Q: What surface does this minibinder cover on its target, a DUF72 domain-containing protein from Candidatus Marsarchaeota?

Target sequence: MNVLVGCCGQGGLRVSDYRSKFRAMEVQYTFYRLPRSGTPSKWVEAFGDGFTFTMKAYQGLTHPFTSPTWRRYRHPEGDPERYGGLKPTEENYALWEKVLEISRKLGSPFIVVQLPPSFARNTENVGNLVAFFGSVERPVKIGVELRNPSWFEYQDEVANLFYKLDLVDVFDPFRREPLLNTDVAYLRLHGRGKGYTYDYSDSELELLRKKVEELDPKTCYVFFNNTAMAKNAQRFQQLLLST

Starting binder: MKKFTKEDLEEMLEFFRKNVANPGDFHMANVAIARMAEILQKKTGKSKEEIEELADKLFALKLEQHDKEEDGVPFSTEAVIEEQRELIKEFLKQ

The two are predicted to dock like this:
């Protein structure tokens, strides 16, 4: 089992400090903005050989323009209804091609597609998942993180959908079990408090270690996204070595 | 009634300086500014709307720093902090 531990972003660390502590990161920048064409290569150069980037897909694909995540960022031009929700539109397909170009430049083995809480399980949204991922190129592993509880009321049905579409269930192991087991597991730790403000205890990190061992994938990504993420990720790596 | 102090201002800005070292770390910048907004709401009589407008201005400085860095134009973290300080001071006078 290969376990890659890091943060959602740099955890407030400088590049030199981050790369001295971790060998993986989930890029958050790419969710908020599409970078300039040369920027991903600069990140690869700065973090150096042997460093693994995963990336969060651009919010234009997933989040309606009314989402709070757009508040401080420009959204794409054109008809707002053509964007978000993984709608199978020419606009979203064009955004996906840009995401794939960034992924290629990063050498990223994994793209996370996070849907907003408003993305409930209904005929339209199930149809969007099927049509979108059935139509696009997927040269690397794709994970989907669902946030609306309705997806988990019919777990066997949703698990079969993920299996047929070859999608990884991206989940927080403290909030639920995965929909299905896959050779690549992808865990995001969002904290257990309000608004990601949280500092995991040693006993919680030991429980996380046991959960990762029980999953037993070929590769497991573990990215912390809480306020104490750099501290907690570093401590978790220490626990993995001492077992 | 707890009042917002000079010590509160410096503590807020120091948290930002220590935790948002990379101009492109937008995620951590949002976290730091949300913390500033919470402190201001707790210790001032300002409305949520006024504080959110300030938060947007504070974040915009970090975006400007990032965009300038991409263009090879200097805009140091210390300069960002000084402009943030002046924005918060001006906000408190209103």
């Amino acid at each position: 089992m290969n376990v890659l531990v890091g943060c959602c972003g740099q955890g407030g660390l400088r590049v030199s400090d981050y790369r001295s502590k971790f060998r993986a990161m989930e890029v958050q920048y790419t969710f908020y903005r599409l970078p300039r064409s040369g920027t991903p290569s600069k990140w690869v150069e700065a973090f150096g050989d042997g460093f693994t980037f995963t990336m969060k897909a651009y919010q234009g694909l997933t989040h309606p323009f009314t989402s709070p995540t757009w508040r401080r960022y420009r959204h794409p031009e054109g008809d707002p209804e053509r964007y978000g929700g993984l709608k199978p539109t020419e606009e979203n397909y064009a955004l996906w091609e840009k995401v794939l170009e960034i992924s290629r430049k990063l050498g990223s083995p994994f793209i996370v597609v996070q849907l907003p809480p408003s993305f409930a399980r209904n005929t339209e949204n199930v149809g969007n998942l099927v049509a979108f991922f059935g139509s696009v190129e997927r040269p690397v592993k794709i994970g989907v993180e669902l946030r609306n509880p309705s997806w988990f009321e019919y777990q066997d049905e949703v698990a079969n959908l993920f299996y047929k579409l070859d999608l990884v269930d991206v989940f927080d192991p403290f909030r639920r079990e995965p929909l299905l087991n896959t050779d690549v597991a992808y865990l995001r730790l969002h904290g257990r408090g309000k608004g990601y403000t949280y500092d995991y205890s040693d006993s919680e990190l030991e429980l996380l270690r046991k959960k990762v061992e029980e999953l037993d994938p070929k590769t497991c990504y573990v990215f912390f996204n809480n306020t104490a993420m750099a501290k907690n990720a570093q401590r978790f790596q220490q626990l993995l070595l001492s077992t | 009634m707890k009042k917002f102090t000079k010590e509160d201002l410096e503590e807020m800005l120091e948290f930002f300086r220590k935790n948002v070292a990379n101009p492109g770390d937008f995620h951590m910048a949002n976290v730091a500014i949300a913390r500033m907004a919470e402190i201001l709401q707790k210790k001032t009589g300002k409305s949520k709307e006024e504080i959110e407008e300030l938060a947007d201005k504070l974040f915009a400085l970090k975006l400007e720093q990032h965009d300038k860095e991409e263009d090879g134009v200097p805009f140091s973290t210390e300069a960002v902090i000084e402009e943030q300080r002046e924005l918060i001071k001006e906000f408190l006078k209103q």

A: It covers loops and short helical stretches where the target presents aromatic Y29, Y32 and Y73, positively charged R33, R36, R71 and R72, and a glycine-rich loop around Q10. The binder meets them with its second and third helices and the loop before the second. All structures and binding outcomes here are computed, not measured.

Q: If we swap R35→Y/E69→W into the binder, does it hold the target any differently?

A: Yes, its predicted hold weakens. Neither original residue has a steady contact, and the variant cannot be placed reliably on the target, so contacts offer no explanation.

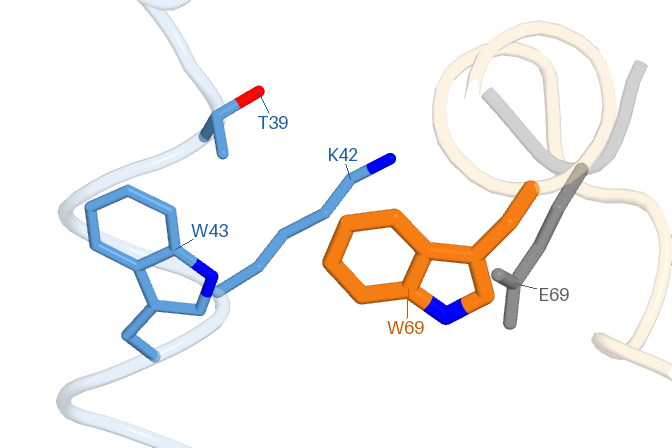
E69→W near target T39, K42 and W43, with the old side chain gray, the new one orange and target residues blue. The close-ups each come from a single predicted structure, whose polar contacts are dashed; the description keeps to bonds found in a majority of the models.

Q: Is K18→E/E70→V a better, worse or equivalent binder?

A: Far worse, by prediction, with no dependable docked position. Binder K18 only grazes target G12, whereas E70 forms a salt bridge with target R36 and a hydrogen bond with T39. Valine can make neither, which is the likelier cause.

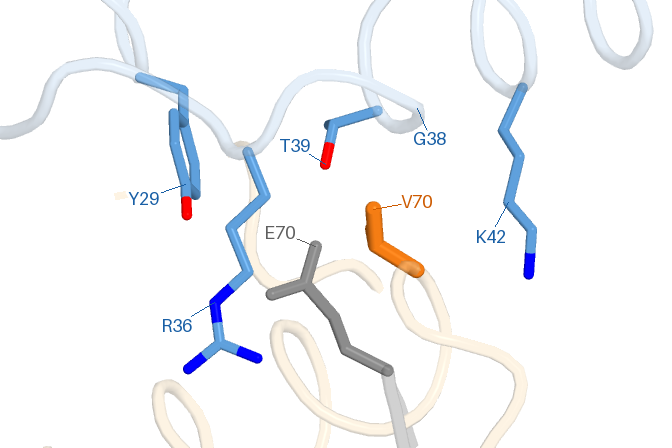
E70→V with target Y29, R36, T39 and K42.

Q: Would E14→Q/E69→W help or hurt?

A: Neither, really, in the prediction. Binder position 14 has no steady contact either way, while W69 rests against target T39 and K42, a contact the glutamate lacks. Tryptophan evidently fits, which casts suspicion on R35→Y in the first variant. The starting sequence remains the working design.

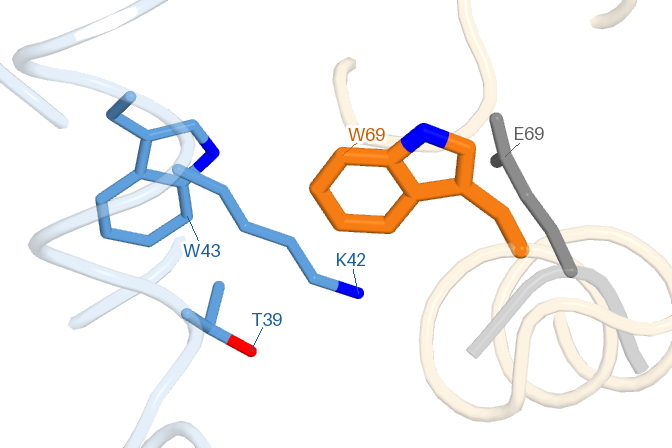
E69→W with target T39, K42 and W43.

Q: Is A21→S/F26→Y a weaker or stronger partner?

A: Weaker, the modelling suggests. Binder A21 lies against target R14, while serine only brushes G12. Y26 keeps the phenylalanine's contacts with target Y29, Y32 and R33, reaches Y73 and hydrogen-bonds to R33, but binder H27 loses its bond to target Y32. Either swap could be responsible.

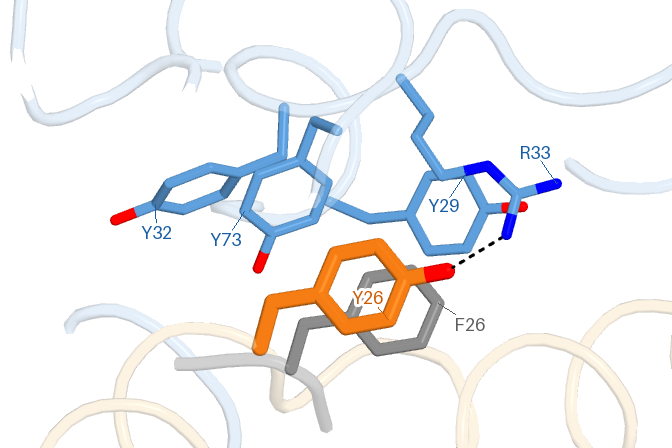
F26→Y among target Y29, Y32, R33 and Y73.

Q: Does E70→S hurt binding?

A: Yes, predicted binding falls sharply, and the binder finds no reliable placement. This lone swap shows that E70 matters. Serine is short and uncharged, so it probably cannot replace the glutamate's links to target R36 and T39.

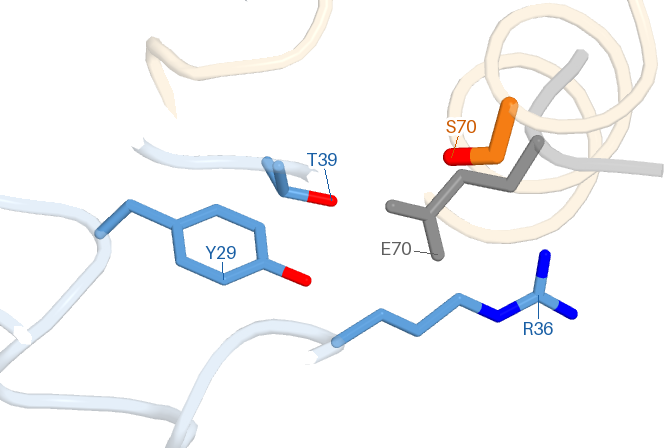
E70→S with target Y29, R36 and T39.

Q: With H66→F/E69→W, does the binder's hold change?

A: Yes, it is predicted to hold on better, and this becomes the working design. F66 gives up the histidine's hydrogen bond to target Y29 but stays against that ring. W69 lies along target T39, K42 and W43, with a backbone hydrogen bond to K42. Since E69→W brings no gain alongside E14→Q, the two aromatics may work together.

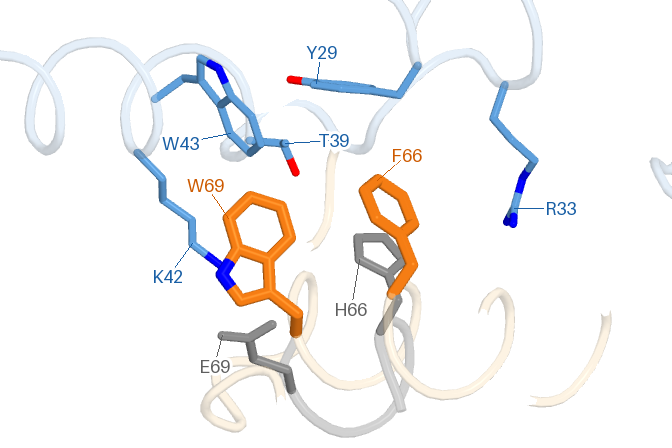
H66→F/E69→W with target Y29, R33, T39, K42 and W43.

Q: How does N22→G/E52→D rate: better, worse or equivalent?

A: Better, as computed, and both swaps stay. Binder N22 hydrogen-bonds to target Q10 and the L13 backbone, while glycine scarcely reaches Q10. However, binder A21 now meets target L13, and binder G24 and D25 engage Q10, so glycine's flexibility may let the loop settle. Position 52 skims target R71 with either acid.

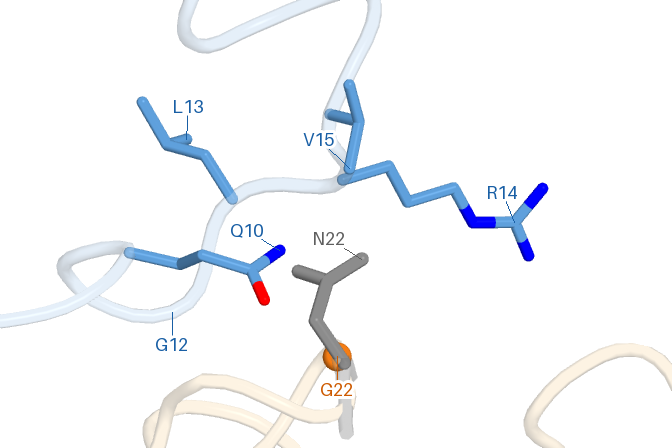
N22→G beside target Q10, G12, L13 and R14.

Q: Would W69→Q help or hurt the interaction?

A: It is expected to hurt. Glutamine only grazes target W43, giving up the tryptophan's contact with T39 and K42. This patch seems to suit a broad ring, and W69 stays.

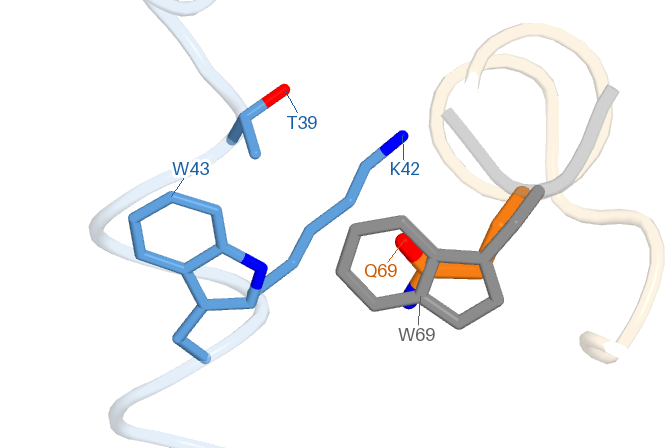
W69→Q with target T39, K42 and W43.

Q: Does Q84→I make a weaker or stronger partner?

A: Stronger, it appears from the prediction, and the swap is kept. Neither residue, on the binder's fourth helix, has a steady target contact. Elsewhere, binder H27 and N30 regain hydrogen bonds to target Y32 and Y73 respectively, but any effect must be indirect.

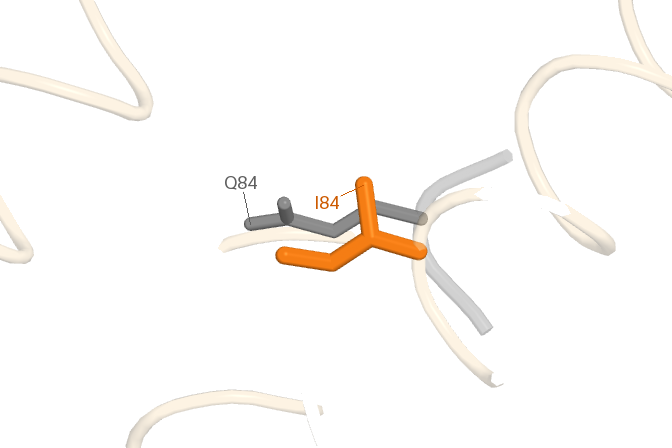
Q84→I, with no target residue close enough to draw.

Q: Does N30→I/E70→Q harm binding?

A: Yes, the predicted loss is large. I30 trades the asparagine's hydrogen bond to target Y73 for nonpolar contact with Y32. Q70 still bonds to target T39 but lacks the glutamate's bonds to Y29 and the R36 backbone, and its salt bridge, here with R33. Both losses could contribute.

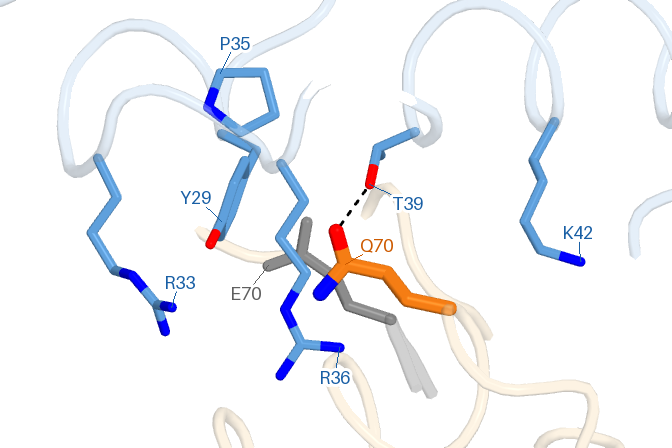
E70→Q with target Y29, R33, R36 and T39.

Q: If we swap in V20→M/N30→L, is the hold any different?

A: Yes, it is predicted to be far weaker. M20 loses the valine's faint contact with target G12, and the binder loop loses bonds to target Q10 and G11. L30, like isoleucine, leans on target Y32 and cannot hydrogen-bond to Y73. That shared loss suggests position 30 needs a polar group, though neither variant isolates it.

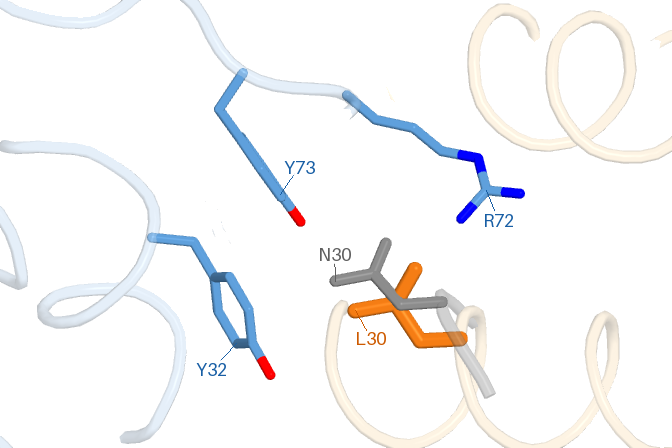
N30→L with target Y32, R72 and Y73.

Q: Is L61→A/L87→K better, worse or equivalent?

A: Better, by prediction, and it becomes the working design. Neither position contacts the target steadily before or after. Binder H27 now rests against target Y32, but the contacts do little to explain the gain.

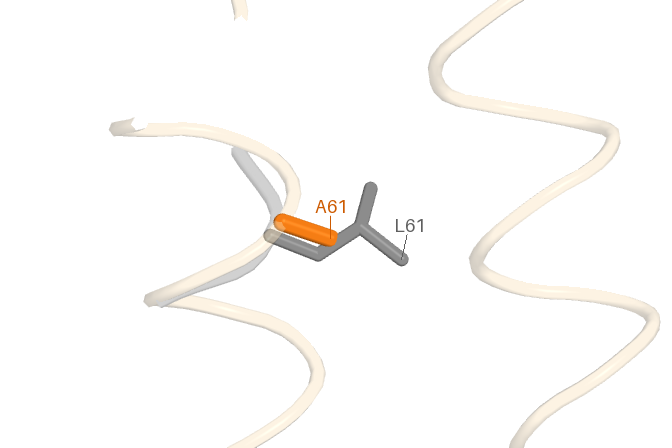
L61→A, with no target residue close enough to draw.

Q: Would F26→W/L63→K help or hurt?

A: Hurt, according to the modelling. W26 keeps the phenylalanine's target neighbours and adds a hydrogen bond to Y73. Binder L63 nestles against target R33 and Y73, whereas lysine brings a positive charge close to R33. Repulsion is plausible, although the larger ring may also cost something.

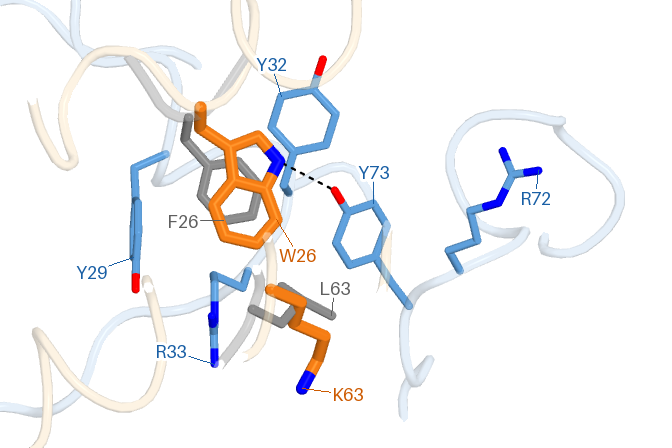
F26→W/L63→K with target Y29, Y32, R33, R72 and Y73.

Q: Is P23→E/M28→Y a weaker or stronger partner?

A: Much weaker, as computed. Binder position 23 stays at the fringe of target Q10. M28 touches target M229, and tyrosine extends to G11, G12 and T227, bonding to the T227 backbone. Yet binder F26 loses contact with target Y32 and R33. The bulkier ring may shift the helix, or losing proline may loosen the loop.

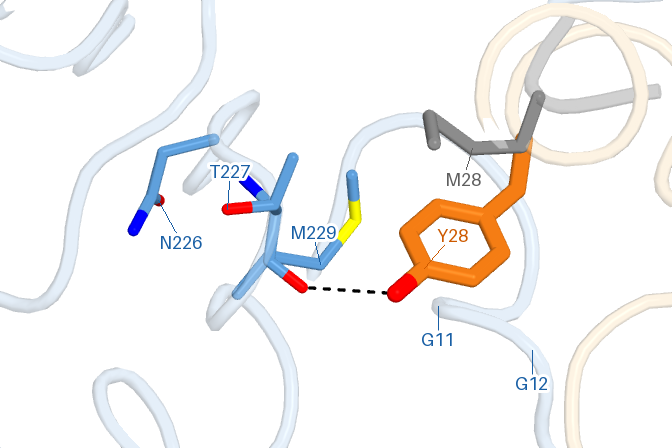
M28→Y with target G11, G12, T227 and M229.

Q: Does K62→N/F66→I hurt binding?

A: Yes, heavily, in the prediction. The shorter N62 loses the lysine's hydrogen bond to target Y73. I66 still meets target Y29, but its branched side chain may fit that ring less well than phenylalanine does. The two effects cannot be separated.

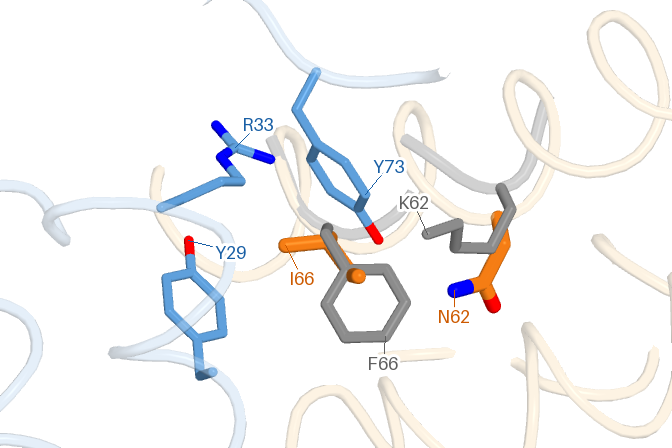
K62→N/F66→I with target Y29, R33 and Y73.

Q: Which design comes out best overall?

A: The working design with N22→G/E52→D/L61→A/H66→F/E69→W/Q84→I/L87→K. It is predicted to bind far better than the start, with a confidently modelled interface.

Final binder: MKKFTKEDLEEMLEFFRKNVAGPGDFHMANVAIARMAEILQKKTGKSKEEIDELADKLFAAKLEQFDKWEDGVPFSTEAVIEEIREKIKEFLKQ

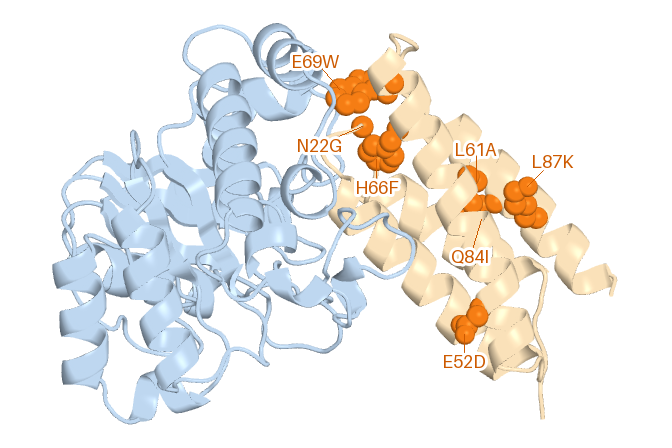
The final complex, with the target pale blue, the binder pale orange and side chains that differ from the start as orange spheres.

Q: What does this target want from a binder?

A: The predictions favor acids facing its arginines and rings against its aromatic patches. The firmest evidence, from single swaps, is for binder E70, near target Y29, R33, R36 and T39, and for W69, along target T39, K42 and W43. Binder D52, D56, D67 and D71 pair with target R71, R72, R33 and R36 respectively.

Paired swaps more tentatively favor binder F26 among the target's tyrosines, F66 against target Y29, nonpolar L63 beside target R33, and N30 and K62 as hydrogen-bond partners for target Y73. They also favor glycine at binder position 22, in the loop facing target Q10.

The predictions argue against removing the acid at binder position 70 or the ring at 69 and, less firmly, against a nonpolar residue at 30, a positive charge at 63, or larger rings at 26 and 28. Extra contacts at one position can come with losses elsewhere, so the interface is best judged as a whole.